Interviewer: The target is small ribosomal subunit protein uS8 from Archaeoglobus fulgidus: MSVDTLSNAMIAIKNAEMVGEKKCEIKPASKLIGNVLKVMKDYGYIKGFEYVENHRGGKFIVELSGNINDCGAIRPRFSSSVTEYEMYEKRYLPARDFGILIVSTTKGVMSQKDARKQRLGGVLLAYVY

The starting nanobody, numbered sequentially along its chain, is: QVQLVESGGGLVQAGGSLRLSCAASRRIYSFKASAWFRQAPGKEREFVAKINISSGVTTYGDSVKGRFTISRDKGKNTVYLQMDSLKPEDTAVYYCAAFLPFKRRSSREGDAYWGQGTQVTVSS

Co-folded model of the target and the binder:
Amino acid sequence: MSVDTLSNAMIAIKNAEMVGEKKCEIKPASKLIGNVLKVMKDYGYIKGFEYVENHRGGKFIVELSGNINDCGAIRPRFSSSVTEYEMYEKRYLPARDFGILIVSTTKGVMSQKDARKQRLGGVLLAYVY
Amino acid sequence: QVQLVESGGGLVQAGGSLRLSCAASRRIYSFKASAWFRQAPGKEREFVAKINISSGVTTYGDSVKGRFTISRDKGKNTVYLQMDSLKPEDTAVYYCAAFLPFKRRSSREGDAYWGQGTQVTVSS
């Protein structure tokens, strides 16, 4: 049975936001999860995060801002062209210009807004709004 | 069940102002956030403004930044959208939404409640 740690991380953040927690612990850590958290921080969905070594795969401590209404991993991880981002925005986000999709591109993990500006397709990882 | 009722729409000349109200059927403290969206004929629904109910933190769409202000009045159970320097491009049906922290496991749209909308028309 494969464990999708990104999906678990997004669920943990969603649950912590639902109850008004100020911090959320994510275990185990990974580069992918860290890259997703950075995009969330850059858009103000979280205040910040830090990596903490625990010799059990590490963990992130996420500082929550209360700015997340919903978030989750996108499964399966659809590949999307630049022109297809609009279709996925309509599927996962409640309105144009509200929220972001987080995508993995050849130039890194970024929002679909940044990917569109750079004309990069990518693999859908998560949504947040 | 949450019911949201928008009011304050109407016809206004370009450069004018309107204030929209969104009255809620339950205490707005039970909301995580409230937001305004708009939809013009033939266009998709567009984000206008959001306010986090507890913190008061606001976010705006790029097309309205600097002209529109979202606020809340916890005592009146109401969220407001002050619209200044209105342009014909602001003509749309404006919708209020509420996002609950309550346990909702449905799709992204199922996590929000929407009002019926109020028409804003800005003439040149």

Designer: All structures and changes in binding here are predictions, not measurements.

Interviewer: Is R104F, in CDR3, likely to make the binder stickier?

Designer: No, likely far less sticky. The binder's R104 has no stable contact to lose, and the variant has no reliable pose, so contacts don't explain the drop.

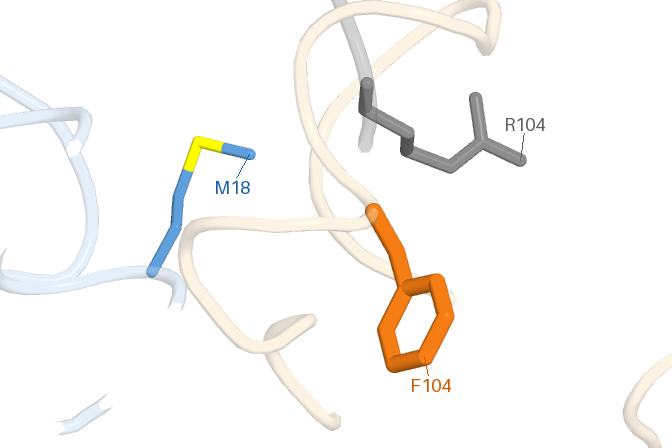
R104F laid onto the earlier pose near target M18, with the old side chain gray, the new one orange and target residues blue. Each close-up shows one of several predicted models, with close polar atoms joined by dashes; a bond that most other predictions lack is treated as absent in the text.

Interviewer: Would F99Y, F102W and D111Y together, all in CDR3, hurt the binder's grip?

Designer: Yes, predicted binding weakens sharply. In the starting design, F99 rests against target N69, F98 and Y129, F102 grazes target M18, and D111 sits near the similarly charged target D70. The larger side chains may not fit, but with no dependable pose, no single substitution can be blamed.

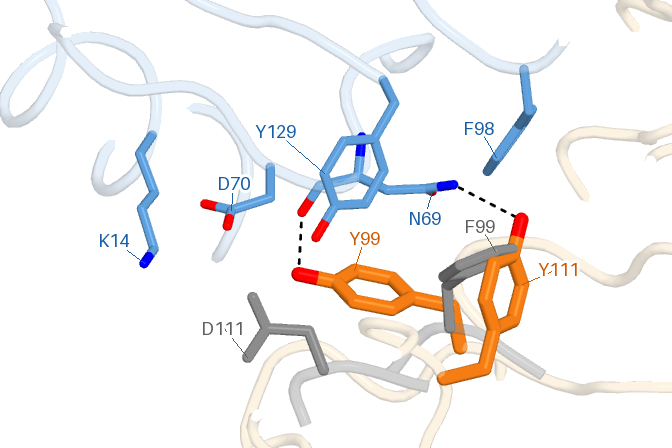
F99Y and D111Y with target K14, N69, D70, F98 and Y129.

Interviewer: True or false: a variant with K32R, R104K and R108E binds about as well as the starting design?

Designer: False; it is predicted to bind worse. K32, in CDR1, forms a salt bridge with target E17, lies against G66 and I68, and hydrogen-bonds to the I68 backbone. The two CDR3 arginines have no lasting contacts. The variant's placement is uncertain, so the cause stays open.

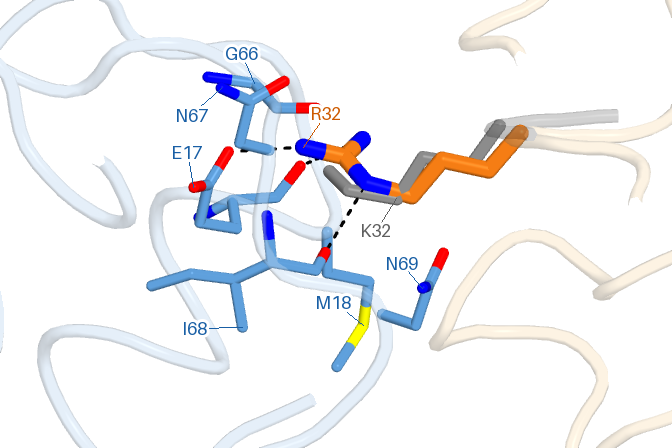
K32R with target E17, G66, I68 and N69.

Interviewer: With K50R and V57F in CDR2, plus R104K, is binding tighter or looser?

Designer: Tighter, the model predicts. K50 lies against target F98 and hydrogen-bonds to the N67 backbone; arginine keeps both contacts and adds a bond to the F98 backbone. V57 has no stable partner, whereas phenylalanine settles against target G44, Y45 and N67. Position 104 stays uninvolved.

The pose shifts: binder N52 and S55 gain hydrogen bonds to target N67, while framework R45 and F47 lose theirs to the target backbone around P94 and R96. Arginine's extra donors and the broad ring plausibly help, though neither is isolated. All three substitutions enter the working design.

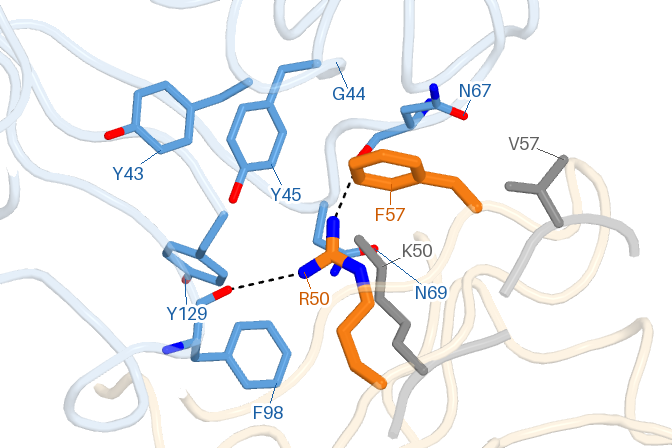
K50R and V57F with target G44, Y45, N67 and F98.

Interviewer: How would you characterise the effect of K32Q?

Designer: Very unfavourable: predicted binding suffers badly. In the working design, K32 leans on target N69. Glutamine is shorter and uncharged, and gives no trustworthy pose. Lysine's reach or charge may matter.

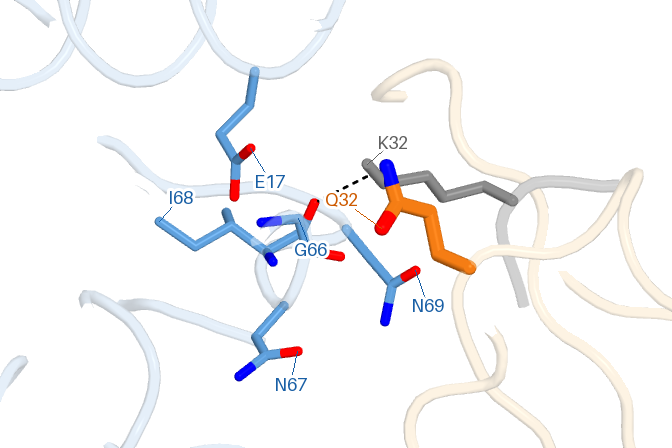
K32Q with target E17, I68 and N69.

Interviewer: Is R50I harmful or helpful?

Designer: Very harmful, as modelled. Isoleucine still touches target F98 but cannot make arginine's hydrogen bonds to the N67 and F98 backbone. The binder moves, N52 loses its bond to target N67, and F57 leaves G44 and Y45. New contacts from binder E44 and F99 apparently don't compensate.

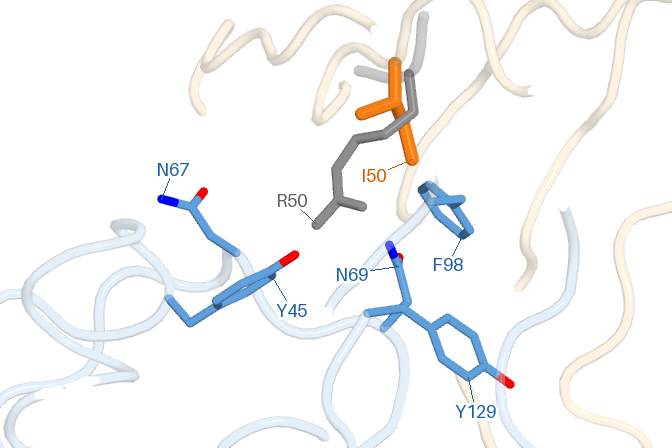
R50I with target N67, N69 and F98.

Interviewer: Are R50Y, S55A and R105K together likely to make the binder stickier?

Designer: No, likely less sticky. Tyrosine lies against target N69 and F98 and hydrogen-bonds to N69, but arginine's backbone bonds disappear. Alanine at 55, in CDR2, lacks the hydroxyl that bonds to target N67, and position 105 has no stable contact either way. The pose shifts, trading several contacts for others. The lost hydrogen bonds are a plausible cause.

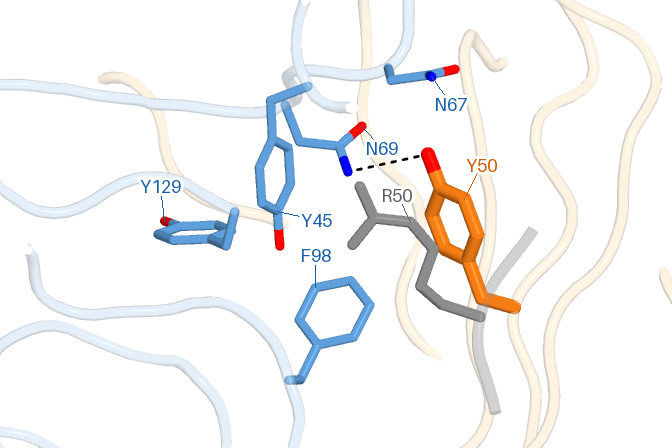
R50Y with target N67, N69 and F98.

Interviewer: Would F57L, T59V and K103L hurt the grip?

Designer: Yes, severely, by prediction. F57 covers target G44, Y45 and N67, while T59 just brushes Y45 and F98, and K103 brushes Y129. Losing the ring may cost the most, but the substitutions come together and yield no reliable pose.

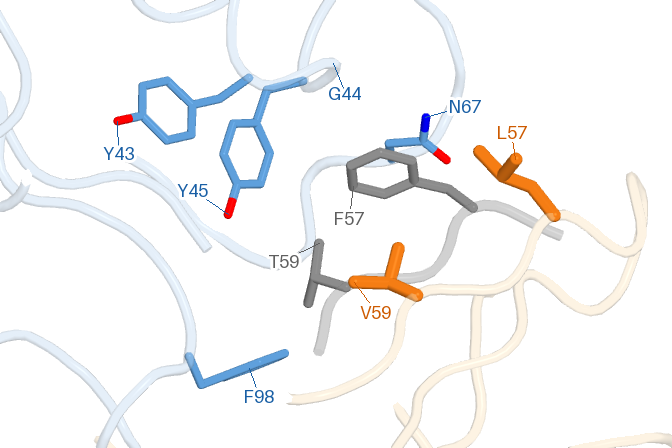
F57L and T59V with target G44, Y45, N67 and F98.

Interviewer: True or false: the R108T variant and the working design bind about equally?

Designer: False; the variant is expected to bind worse. In the working design, R108 in CDR3 lies along target L93 and P94. Threonine makes no lasting contact, probably because it is too short.

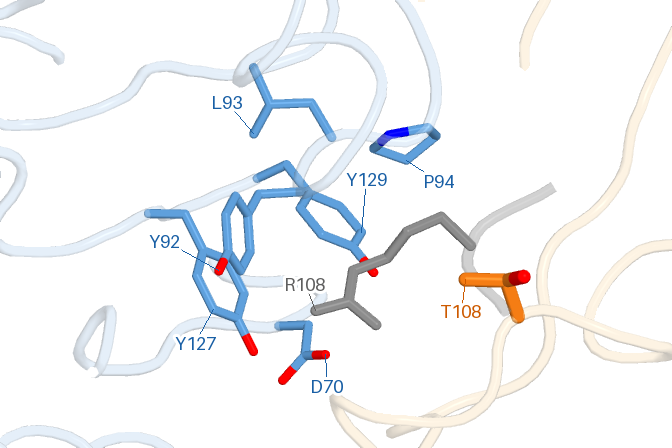
R108T with target L93 and P94.

Interviewer: Does F102G bind more tightly or more loosely?

Designer: Much more loosely, in the prediction, with no dependable pose. F102 now rests on target M18, a good hydrophobic match. Glycine removes that surface and may also loosen CDR3.

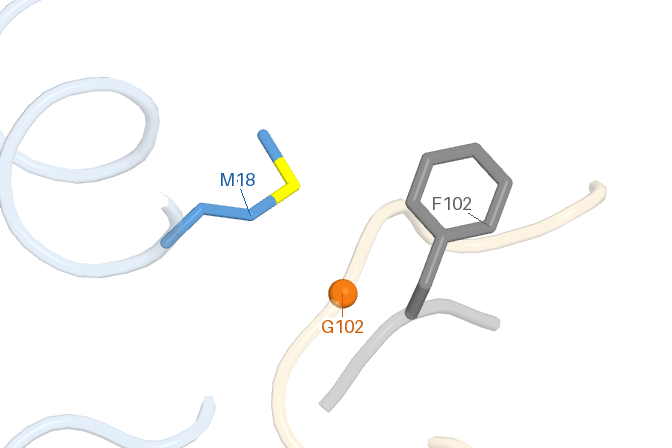
F102G with target M18.

Interviewer: What is the effect of E109I, in CDR3?

Designer: Favourable: predicted binding improves. Glutamate only grazes target P94, and isoleucine only grazes Y129, so contacts explain little. Removing a charge or changing the loop's shape might help. E109I joins the working design.

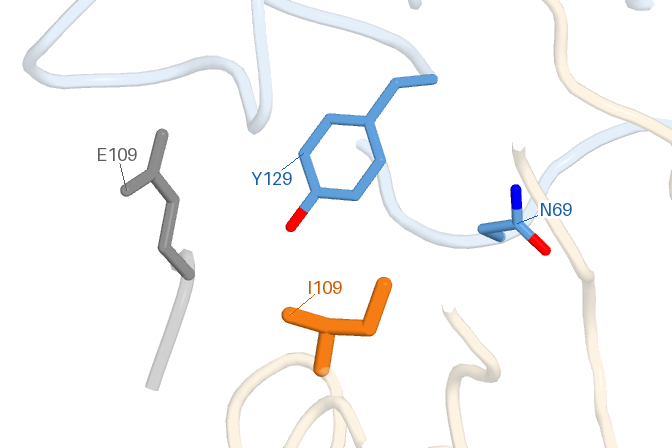
E109I with target N69 and Y129, the old binder laid onto the new pose.

Interviewer: Is R50Y on its own harmful or helpful?

Designer: It is predicted to be very harmful. In this working design, R50 lies against target F98 and hydrogen-bonds to its backbone. Tyrosine again keeps the packing but bonds to N69 instead. The pose shifts, binder N52 loses its bonds to target N67 and N69, and binder F47 leaves A95. A hydrogen bond to a different partner seems a poor replacement.

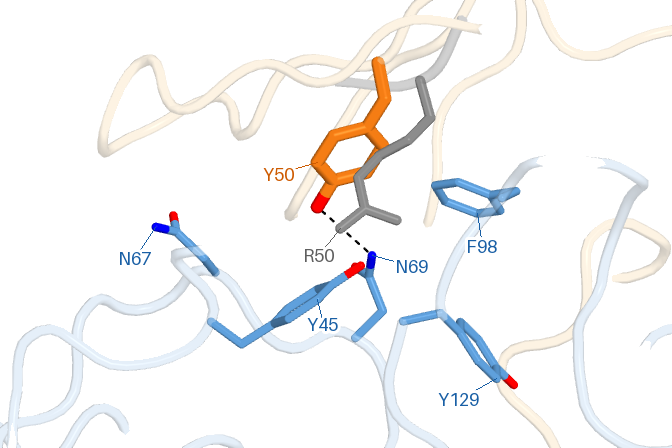
R50Y with target N67, N69 and F98.

Interviewer: Is R50L likely to make the binder stickier?

Designer: No, likely far less sticky, and the model cannot place it with confidence. Leucine's side chain cannot bond to the target F98 backbone. Together with isoleucine and tyrosine, this suggests the site wants a long, positively charged hydrogen-bond donor.

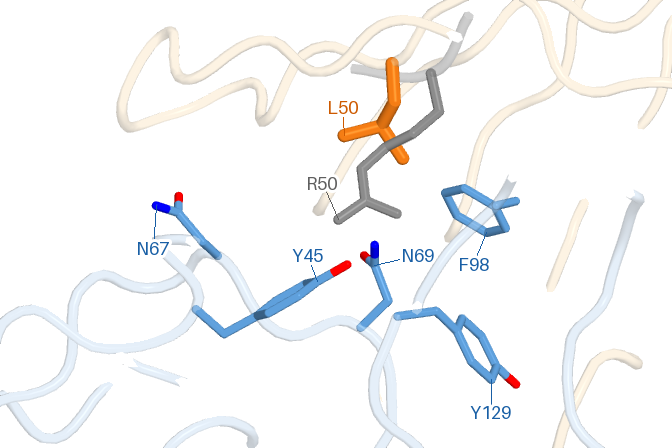
R50L with target N67, N69 and F98.

Interviewer: Would A33G, in CDR1, hurt the grip?

Designer: Yes, it is expected to weaken binding greatly, and the pose becomes uncertain. A33 hardly reaches target N69, so that contact explains little. Glycine may make the loop too flexible.

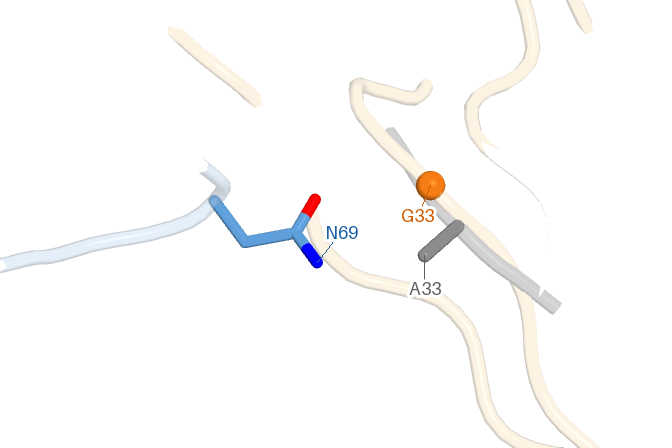
A33G with target N69.

Interviewer: True or false: with F57I, F102Q and I109L, binding stays about equal?

Designer: False; computed binding is far worse. The variant gives up the F57 ring on target G44, Y45 and N67, and the F102 ring on M18 and D70, while altering I109's light touch on Y129. The missing rings are plausible causes, but there is no reliable pose to separate the effects.

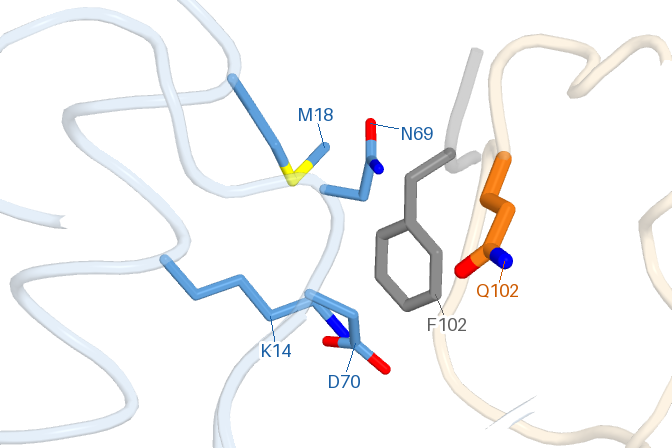
F102Q with target K14, M18, N69 and D70.

Interviewer: Which design is best overall?

Designer: The one carrying K50R, V57F, R104K and E109I. Its predicted binding is far better than the start's, with moderate confidence in the interface.

Its sequence is: QVQLVESGGGLVQAGGSLRLSCAASRRIYSFKASAWFRQAPGKEREFVARINISSGFTTYGDSVKGRFTISRDKGKNTVYLQMDSLKPEDTAVYYCAAFLPFKKRSSRIGDAYWGQGTQVTVSS

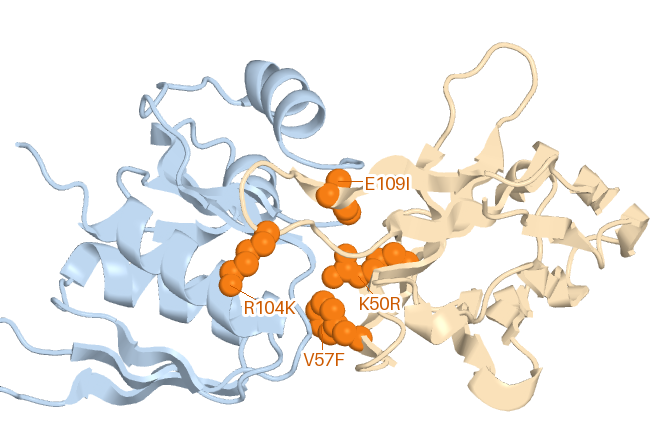
The final complex, target pale blue and binder pale orange, with side chains that differ from the start as orange spheres.

Interviewer: What does this target want from a binder?

Designer: The predictions favour hydrogen bonds to exposed target backbone, flanked by aromatic packing. In CDR2, that means arginine at 50 reaching target F98, small polar N52, S55 and T59 bonding along G66 to N69 and to F98, and phenylalanine at 57 over G44 and Y45. In CDR3, phenylalanines at 99 and 102 meet target F98 and M18. In the framework, F37 and F47 cover target A95, while E44 and D62 pair with target K90 and K113, though no variant tests these.

The predictions also favour lysine at 32, arginine at 108 and isoleucine over glutamate at 109. They argue against aliphatic residues or tyrosine at 50, glycine at 33 or 102, phenylalanine at 104 and, less certainly, giving up the ring at 57.